A glutamate just past the end of a β-strand marks this site on a 4'-phosphopantetheinyl transferase domain-containing protein from Bacillota. The starting nanobody gathers its CDR2 loop around that glutamate, while CDR3 pairs with the strand, backbone to backbone. All structures and binding effects here are a model's plausible guesses, not measurements.

Target: MNIRLYAVKLDRPLSEAERSTLARFLPPERQDRIKTSEPLCTYALLCRALHELYGLEDLPQLSYGEHGKPYFAAHPDVHFSLSHTRGAALLAVHNEPIGADIECLRPVSGAMRTRFHAANDADFWRLWVQRESRCKRAGISAVALRDREVPSFPNERVFALEPFPDYTAGVCTCSDADVDKLIYLTVKELI

Starting nanobody: DVQLVESGGGLVQPGGSLRLSCAASGRTSSIGSMGWFRQAPGKEREFIGAIFLPSGRAYYALSEKGRFTISRDNSKNTLYLQMNSLRPEDTAVYYCAANRNIVEVTGNGWDYWGQGTLVTVSS

Numbering runs sequentially along each chain, without an antibody scheme. Each mutant is built on and compared with the current lead, initially the starting nanobody.

## Mutant 1: I102L

Can leucine stand in for isoleucine in CDR3?

Prediction: I102L is expected to diminish binding and is dropped. Both side chains rest against the target's hydrophobic Phe159, Leu161 and Val179, so the contacts alone don't explain the loss.

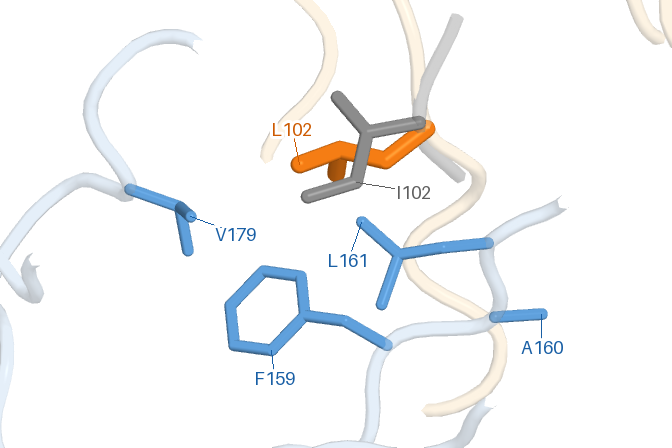
I102L, with the old side chain gray, the new one orange, and target residues Phe159, Leu161 and Val179 blue. Each close-up shows one of several predicted models, with close polar atoms joined by dashes; only those that persist from model to model count as bonds in the text.

## Mutant 2: Y59D+T106Y

What if CDR2 trades a tyrosine for aspartate while CDR3 gains a tyrosine?

Prediction: Y59D+T106Y is predicted to be severely damaging and is discarded. In the current lead, Tyr59 lies against target Arg126, and Thr106 hydrogen-bonds to the target's Val158 backbone. The mutant cannot be placed reliably, and neither replacement can be blamed alone.

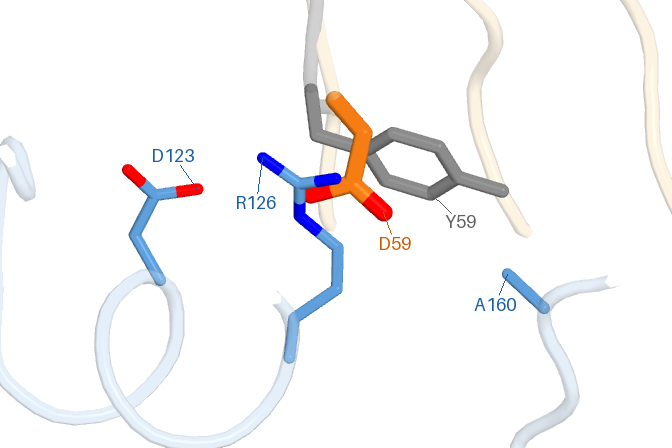
Y59D, overlaid on the earlier pose, near target Asp123, Arg126 and Ala160.

## Mutant 3: I102V

How does the smaller valine fare at position 102?

Prediction: I102V is expected to be neutral, so Ile102 stays. Valine keeps target Phe159 and Leu161 but loses Val179, while binder Arg100 gains a salt bridge to target Asp178. Unlike leucine, valine shares isoleucine's branching next to the backbone, which may suit this spot.

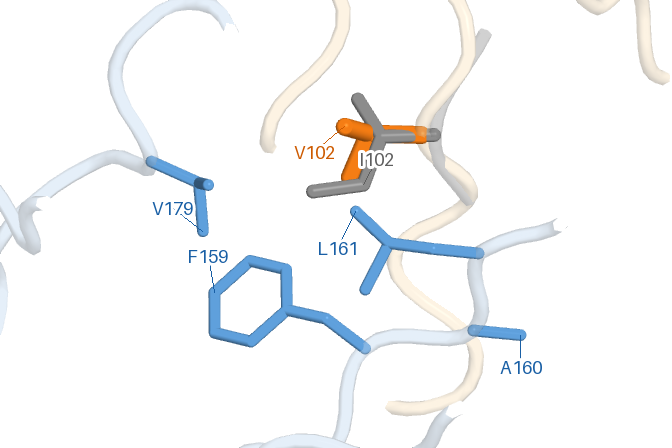
I102V beside target Phe159, Leu161 and Val179.

## Mutant 4: V103I

Does one extra carbon matter at the next CDR3 position?

Prediction: V103I is predicted to boost binding and joins the current lead. Either residue makes a backbone hydrogen bond with target Ala160, and no new contact accounts for the gain.

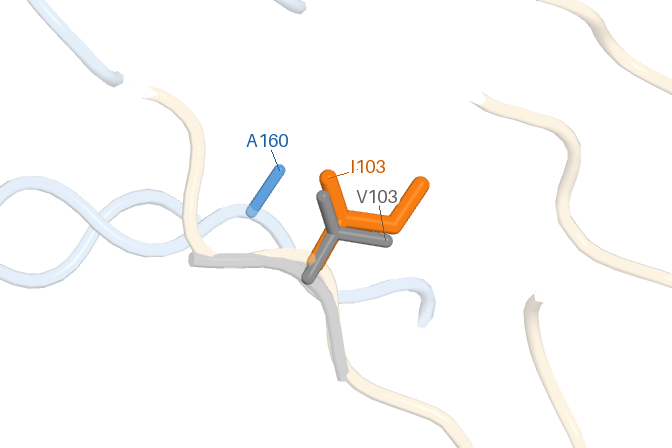
V103I next to target Ala160.

## Mutant 5: S55P

What does proline do in CDR2?

Prediction: S55P is modelled as deleterious, and Ser55 remains. Its hydroxyl hydrogen-bonds to the target's landmark glutamate, Glu162, which proline, having no donor, only grazes. Binder Asn101 also loses its bond to that glutamate's backbone.

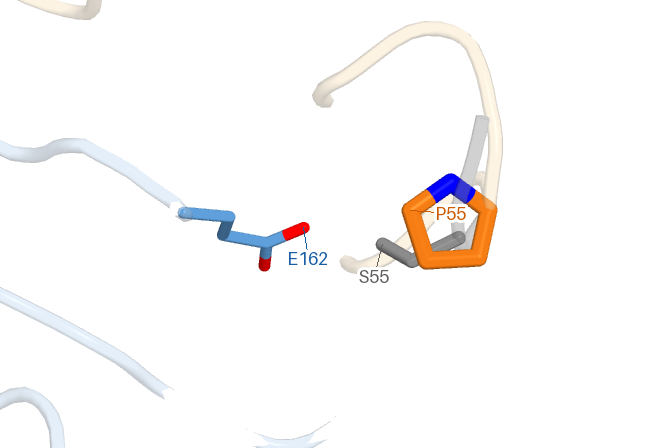
S55P next to target Glu162.

## Mutant 6: R57N+T106W

How about asparagine in CDR2 with tryptophan in CDR3?

Prediction: R57N+T106W is expected to diminish binding and is not kept. Binder Arg57's salt bridges to target Glu162 and Asp166 give way to a hydrogen bond with Glu162. Tryptophan lies against target Arg134, Glu156 and Val158, but the bonds from binder Thr106 and Asn101 to the target backbone disappear. Either replacement could be responsible.

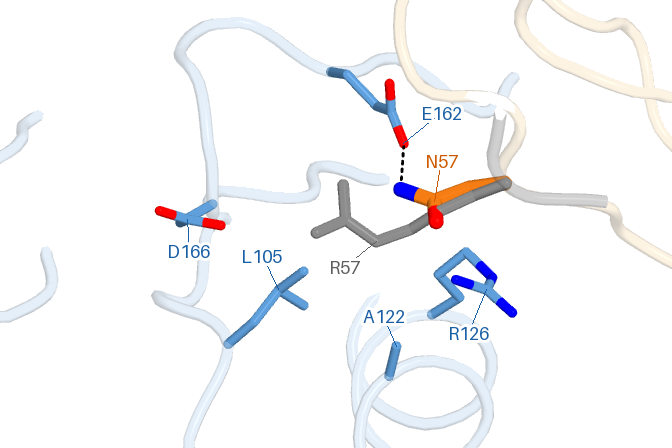
R57N among target Leu105, Glu162 and Asp166.

## Mutant 7: N108R

What happens with arginine further along CDR3?

Prediction: N108R is predicted to be advantageous and is carried forward. Asparagine has no stable partner, whereas arginine forms a salt bridge with target Asp176 and leans on target Arg157. Binder Arg100 also bonds to the target's Asp180 backbone. These gains apparently outweigh the neighboring positive charges and the loss of hydrogen bonds from binder Val105 and Thr106 to target Val158.

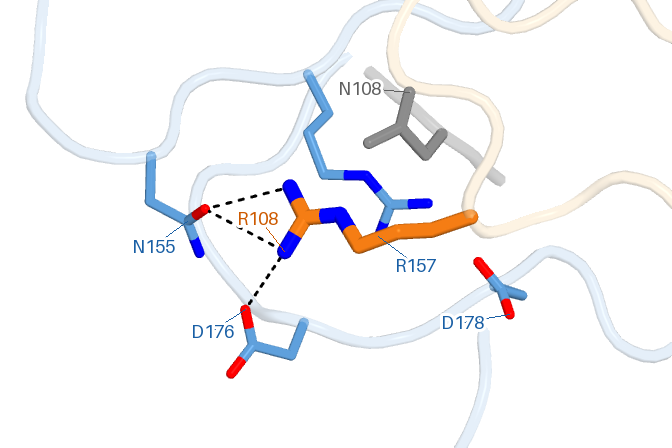
N108R among target Asn155, Arg157, Asp176 and Asp178.

## Mutant 8: P54K+V105E

What comes of adding lysine to CDR2 and glutamate to CDR3?

Prediction: P54K+V105E is modelled as beneficial, and both enter the current lead. Before and after, binder position 54 makes no lasting contact and position 105 merely brushes target Val158. The contacts reveal neither the reason nor which replacement matters.

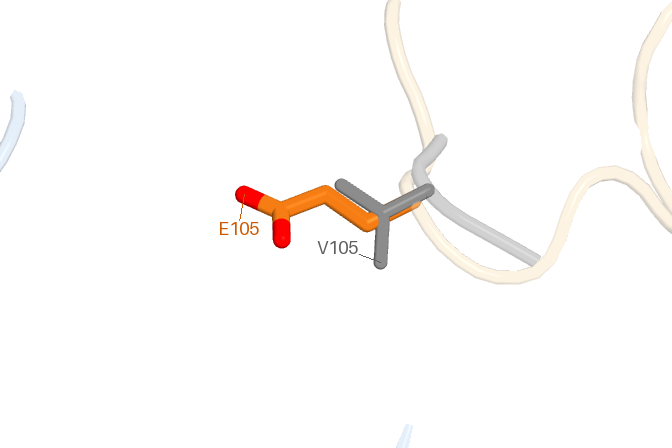
V105E, with no target residue close enough to draw.

## Mutant 9: F52W+Y59I

What if one CDR2 aromatic grows and another becomes isoleucine?

Prediction: F52W+Y59I is expected to be neutral and is not adopted. Tryptophan keeps phenylalanine's contacts with target Ala160, Leu161 and Glu162 and adds Arg126. Isoleucine retains tyrosine's contact with target Arg126 but loses Ala160, so gains and losses may cancel.

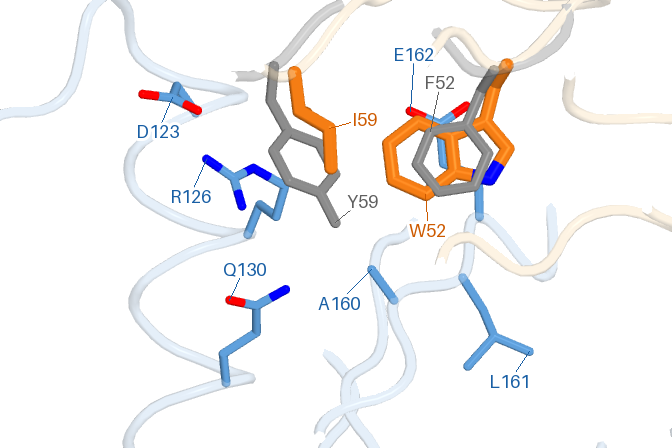
F52W+Y59I near target Arg126, Ala160, Leu161 and Glu162.

## Mutant 10: E104S

Can serine replace this CDR3 glutamate?

Prediction: E104S is predicted to be damaging, so Glu104 stays. Serine still touches target Phe159 but forfeits the salt bridge to target Arg157. Binder Arg108 also loses its packing against that arginine, suggesting that the glutamate helps the positive charges sit together.

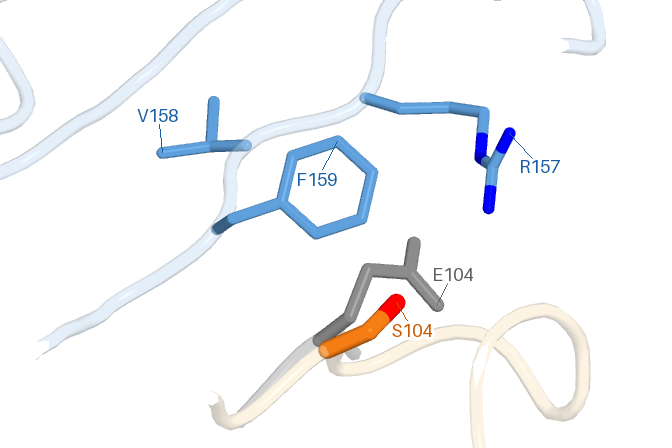
E104S beside target Arg157, Val158 and Phe159.

## Mutant 11: R108K

Does it matter which basic residue occupies position 108?

Prediction: R108K is expected to be tolerated, without gain, and Arg108 remains. Lysine preserves the salt bridge to target Asp176 and gives up contact with target Arg157, so the bridge is probably what counts.

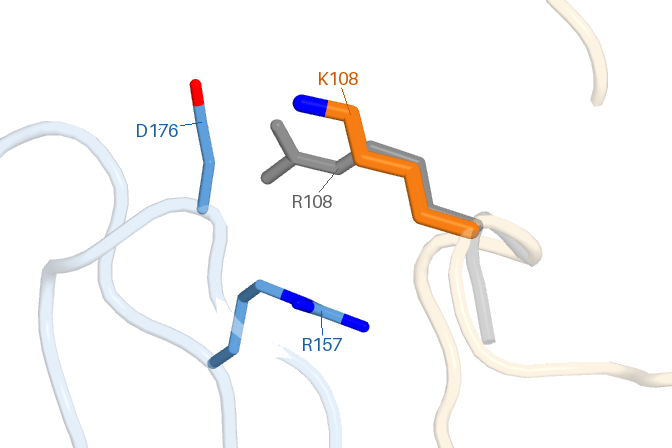
R108K with target Arg157 and Asp176.

## Mutant 12: R57Y

Would tyrosine serve in place of CDR2's arginine?

Prediction: R57Y is predicted to diminish binding and is set aside. Tyrosine settles against target Ala122 and Arg126, and binder Tyr59 gains a hydrogen bond to target Gln130. That seems too little to repay the lost salt bridges with target Glu162 and Asp166.

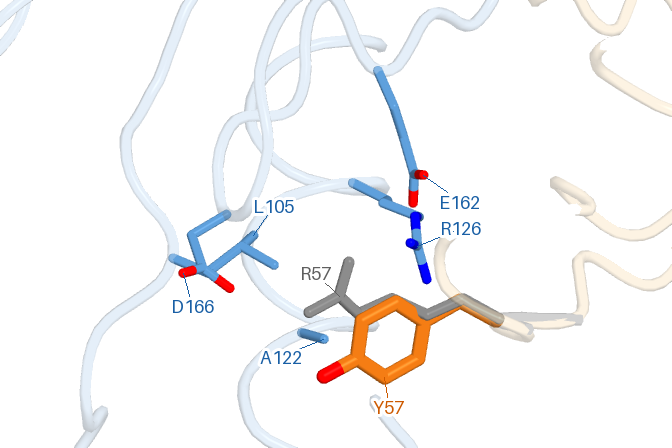
R57Y among target Ala122, Arg126, Glu162 and Asp166.

## Mutant 13: T106W

What does tryptophan at position 106 do by itself?

Prediction: T106W is modelled as strongly deleterious and is rejected. Threonine now only skims target Arg157, yet tryptophan leaves the nanobody without a dependable placement. Its bulk may disturb CDR3, although mutant 6 does hold a pose with it in a different background.

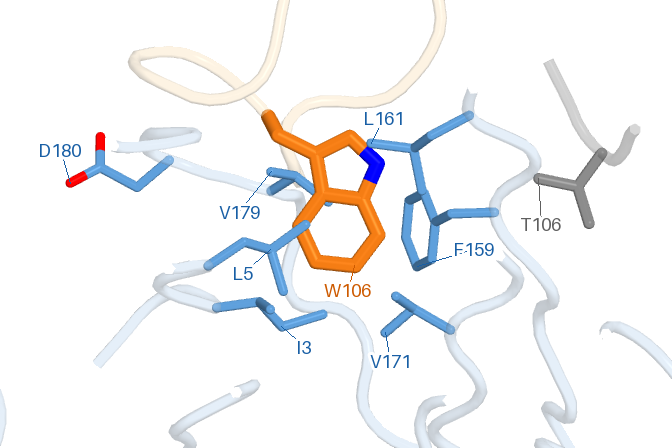
T106W, overlaid on the earlier pose, near target Phe159, Leu161 and Val179.

## Mutant 14: I102V

How does valine at 102 behave now that its loop has changed?

Prediction: I102V is again expected to be neutral, leaving the current lead unchanged. Valine still meets target Phe159 and Leu161 but not Val179. Binder Arg100 loses its bond to target Asp180, while binder Arg108 gains one to target Asn155.

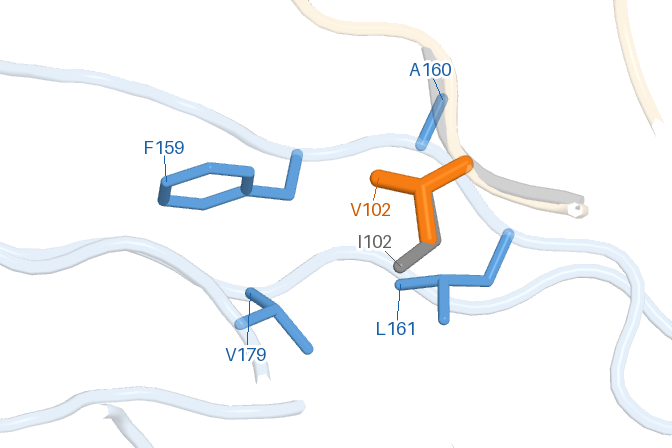
I102V with target Phe159, Ala160, Leu161 and Val179.

## Mutant 15: F52H+T106F

What about histidine in CDR2 with phenylalanine in CDR3?

Prediction: F52H+T106F is predicted to diminish binding sharply and is dropped. In the current lead, Phe52 covers target Ala160 through Glu162, and Thr106 lightly touches target Arg157. No trustworthy pose emerges for the mutant. Greater polarity at 52, bulk at 106, or both could be the cause.

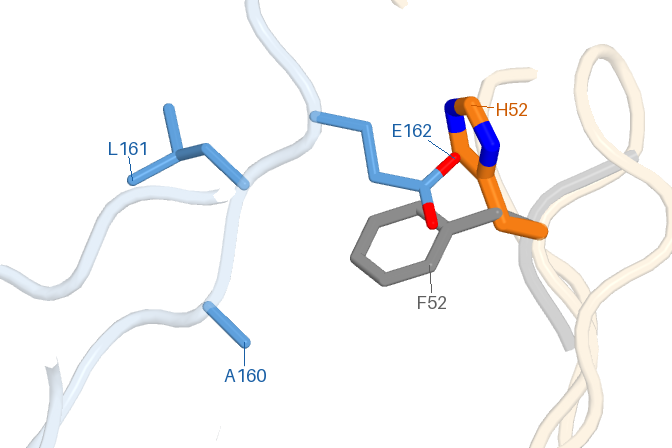
F52H, overlaid on the earlier pose, near target Ala160, Leu161 and Glu162.

## What this target wants

The best design overall is mutant 8, carrying P54K+V103I+V105E+N108R. Its interface is confidently modelled, and it is predicted to bind far better than the start.

Final nanobody: DVQLVESGGGLVQPGGSLRLSCAASGRTSSIGSMGWFRQAPGKEREFIGAIFLKSGRAYYALSEKGRFTISRDNSKNTLYLQMNSLRPEDTAVYYCAANRNIIEETGRGWDYWGQGTLVTVSS

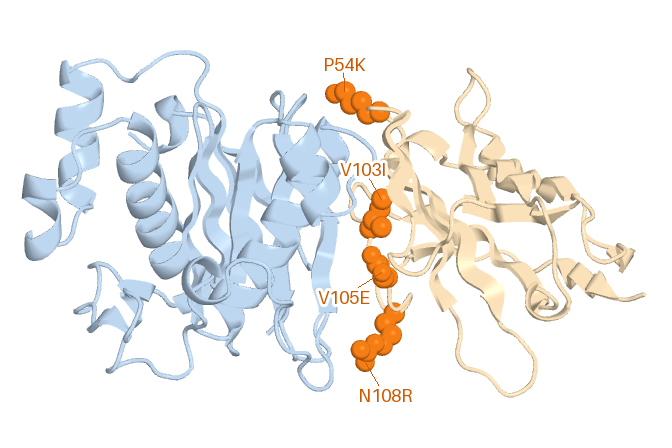
The final complex, with the target pale blue, the binder pale orange and side chains that differ from the start as orange spheres.

In CDR3, the predictions favor isoleucine or valine at 102 against the target's Phe159 and Leu161, and isoleucine at 103, paired through its backbone with target Ala160. They also favor complementary charges: glutamate at 104 for target Arg157, and arginine or lysine at 108 for target Asp176. Binder Lys54 and Glu105 are supported only as a pair.

In CDR2, they favor serine's hydrogen bond at 55 and arginine's charge at 57, facing the target's acidic Glu162 and Asp166 loop. Large hydrophobic side chains suit 52 and 59, whether phenylalanine with tyrosine or tryptophan with isoleucine.

They argue against leucine at 102, proline at 55 and removing the charge at 57 or 104. Aromatics at 106 also look risky: every mutant carrying one is predicted to bind worse, though only tryptophan is tested alone.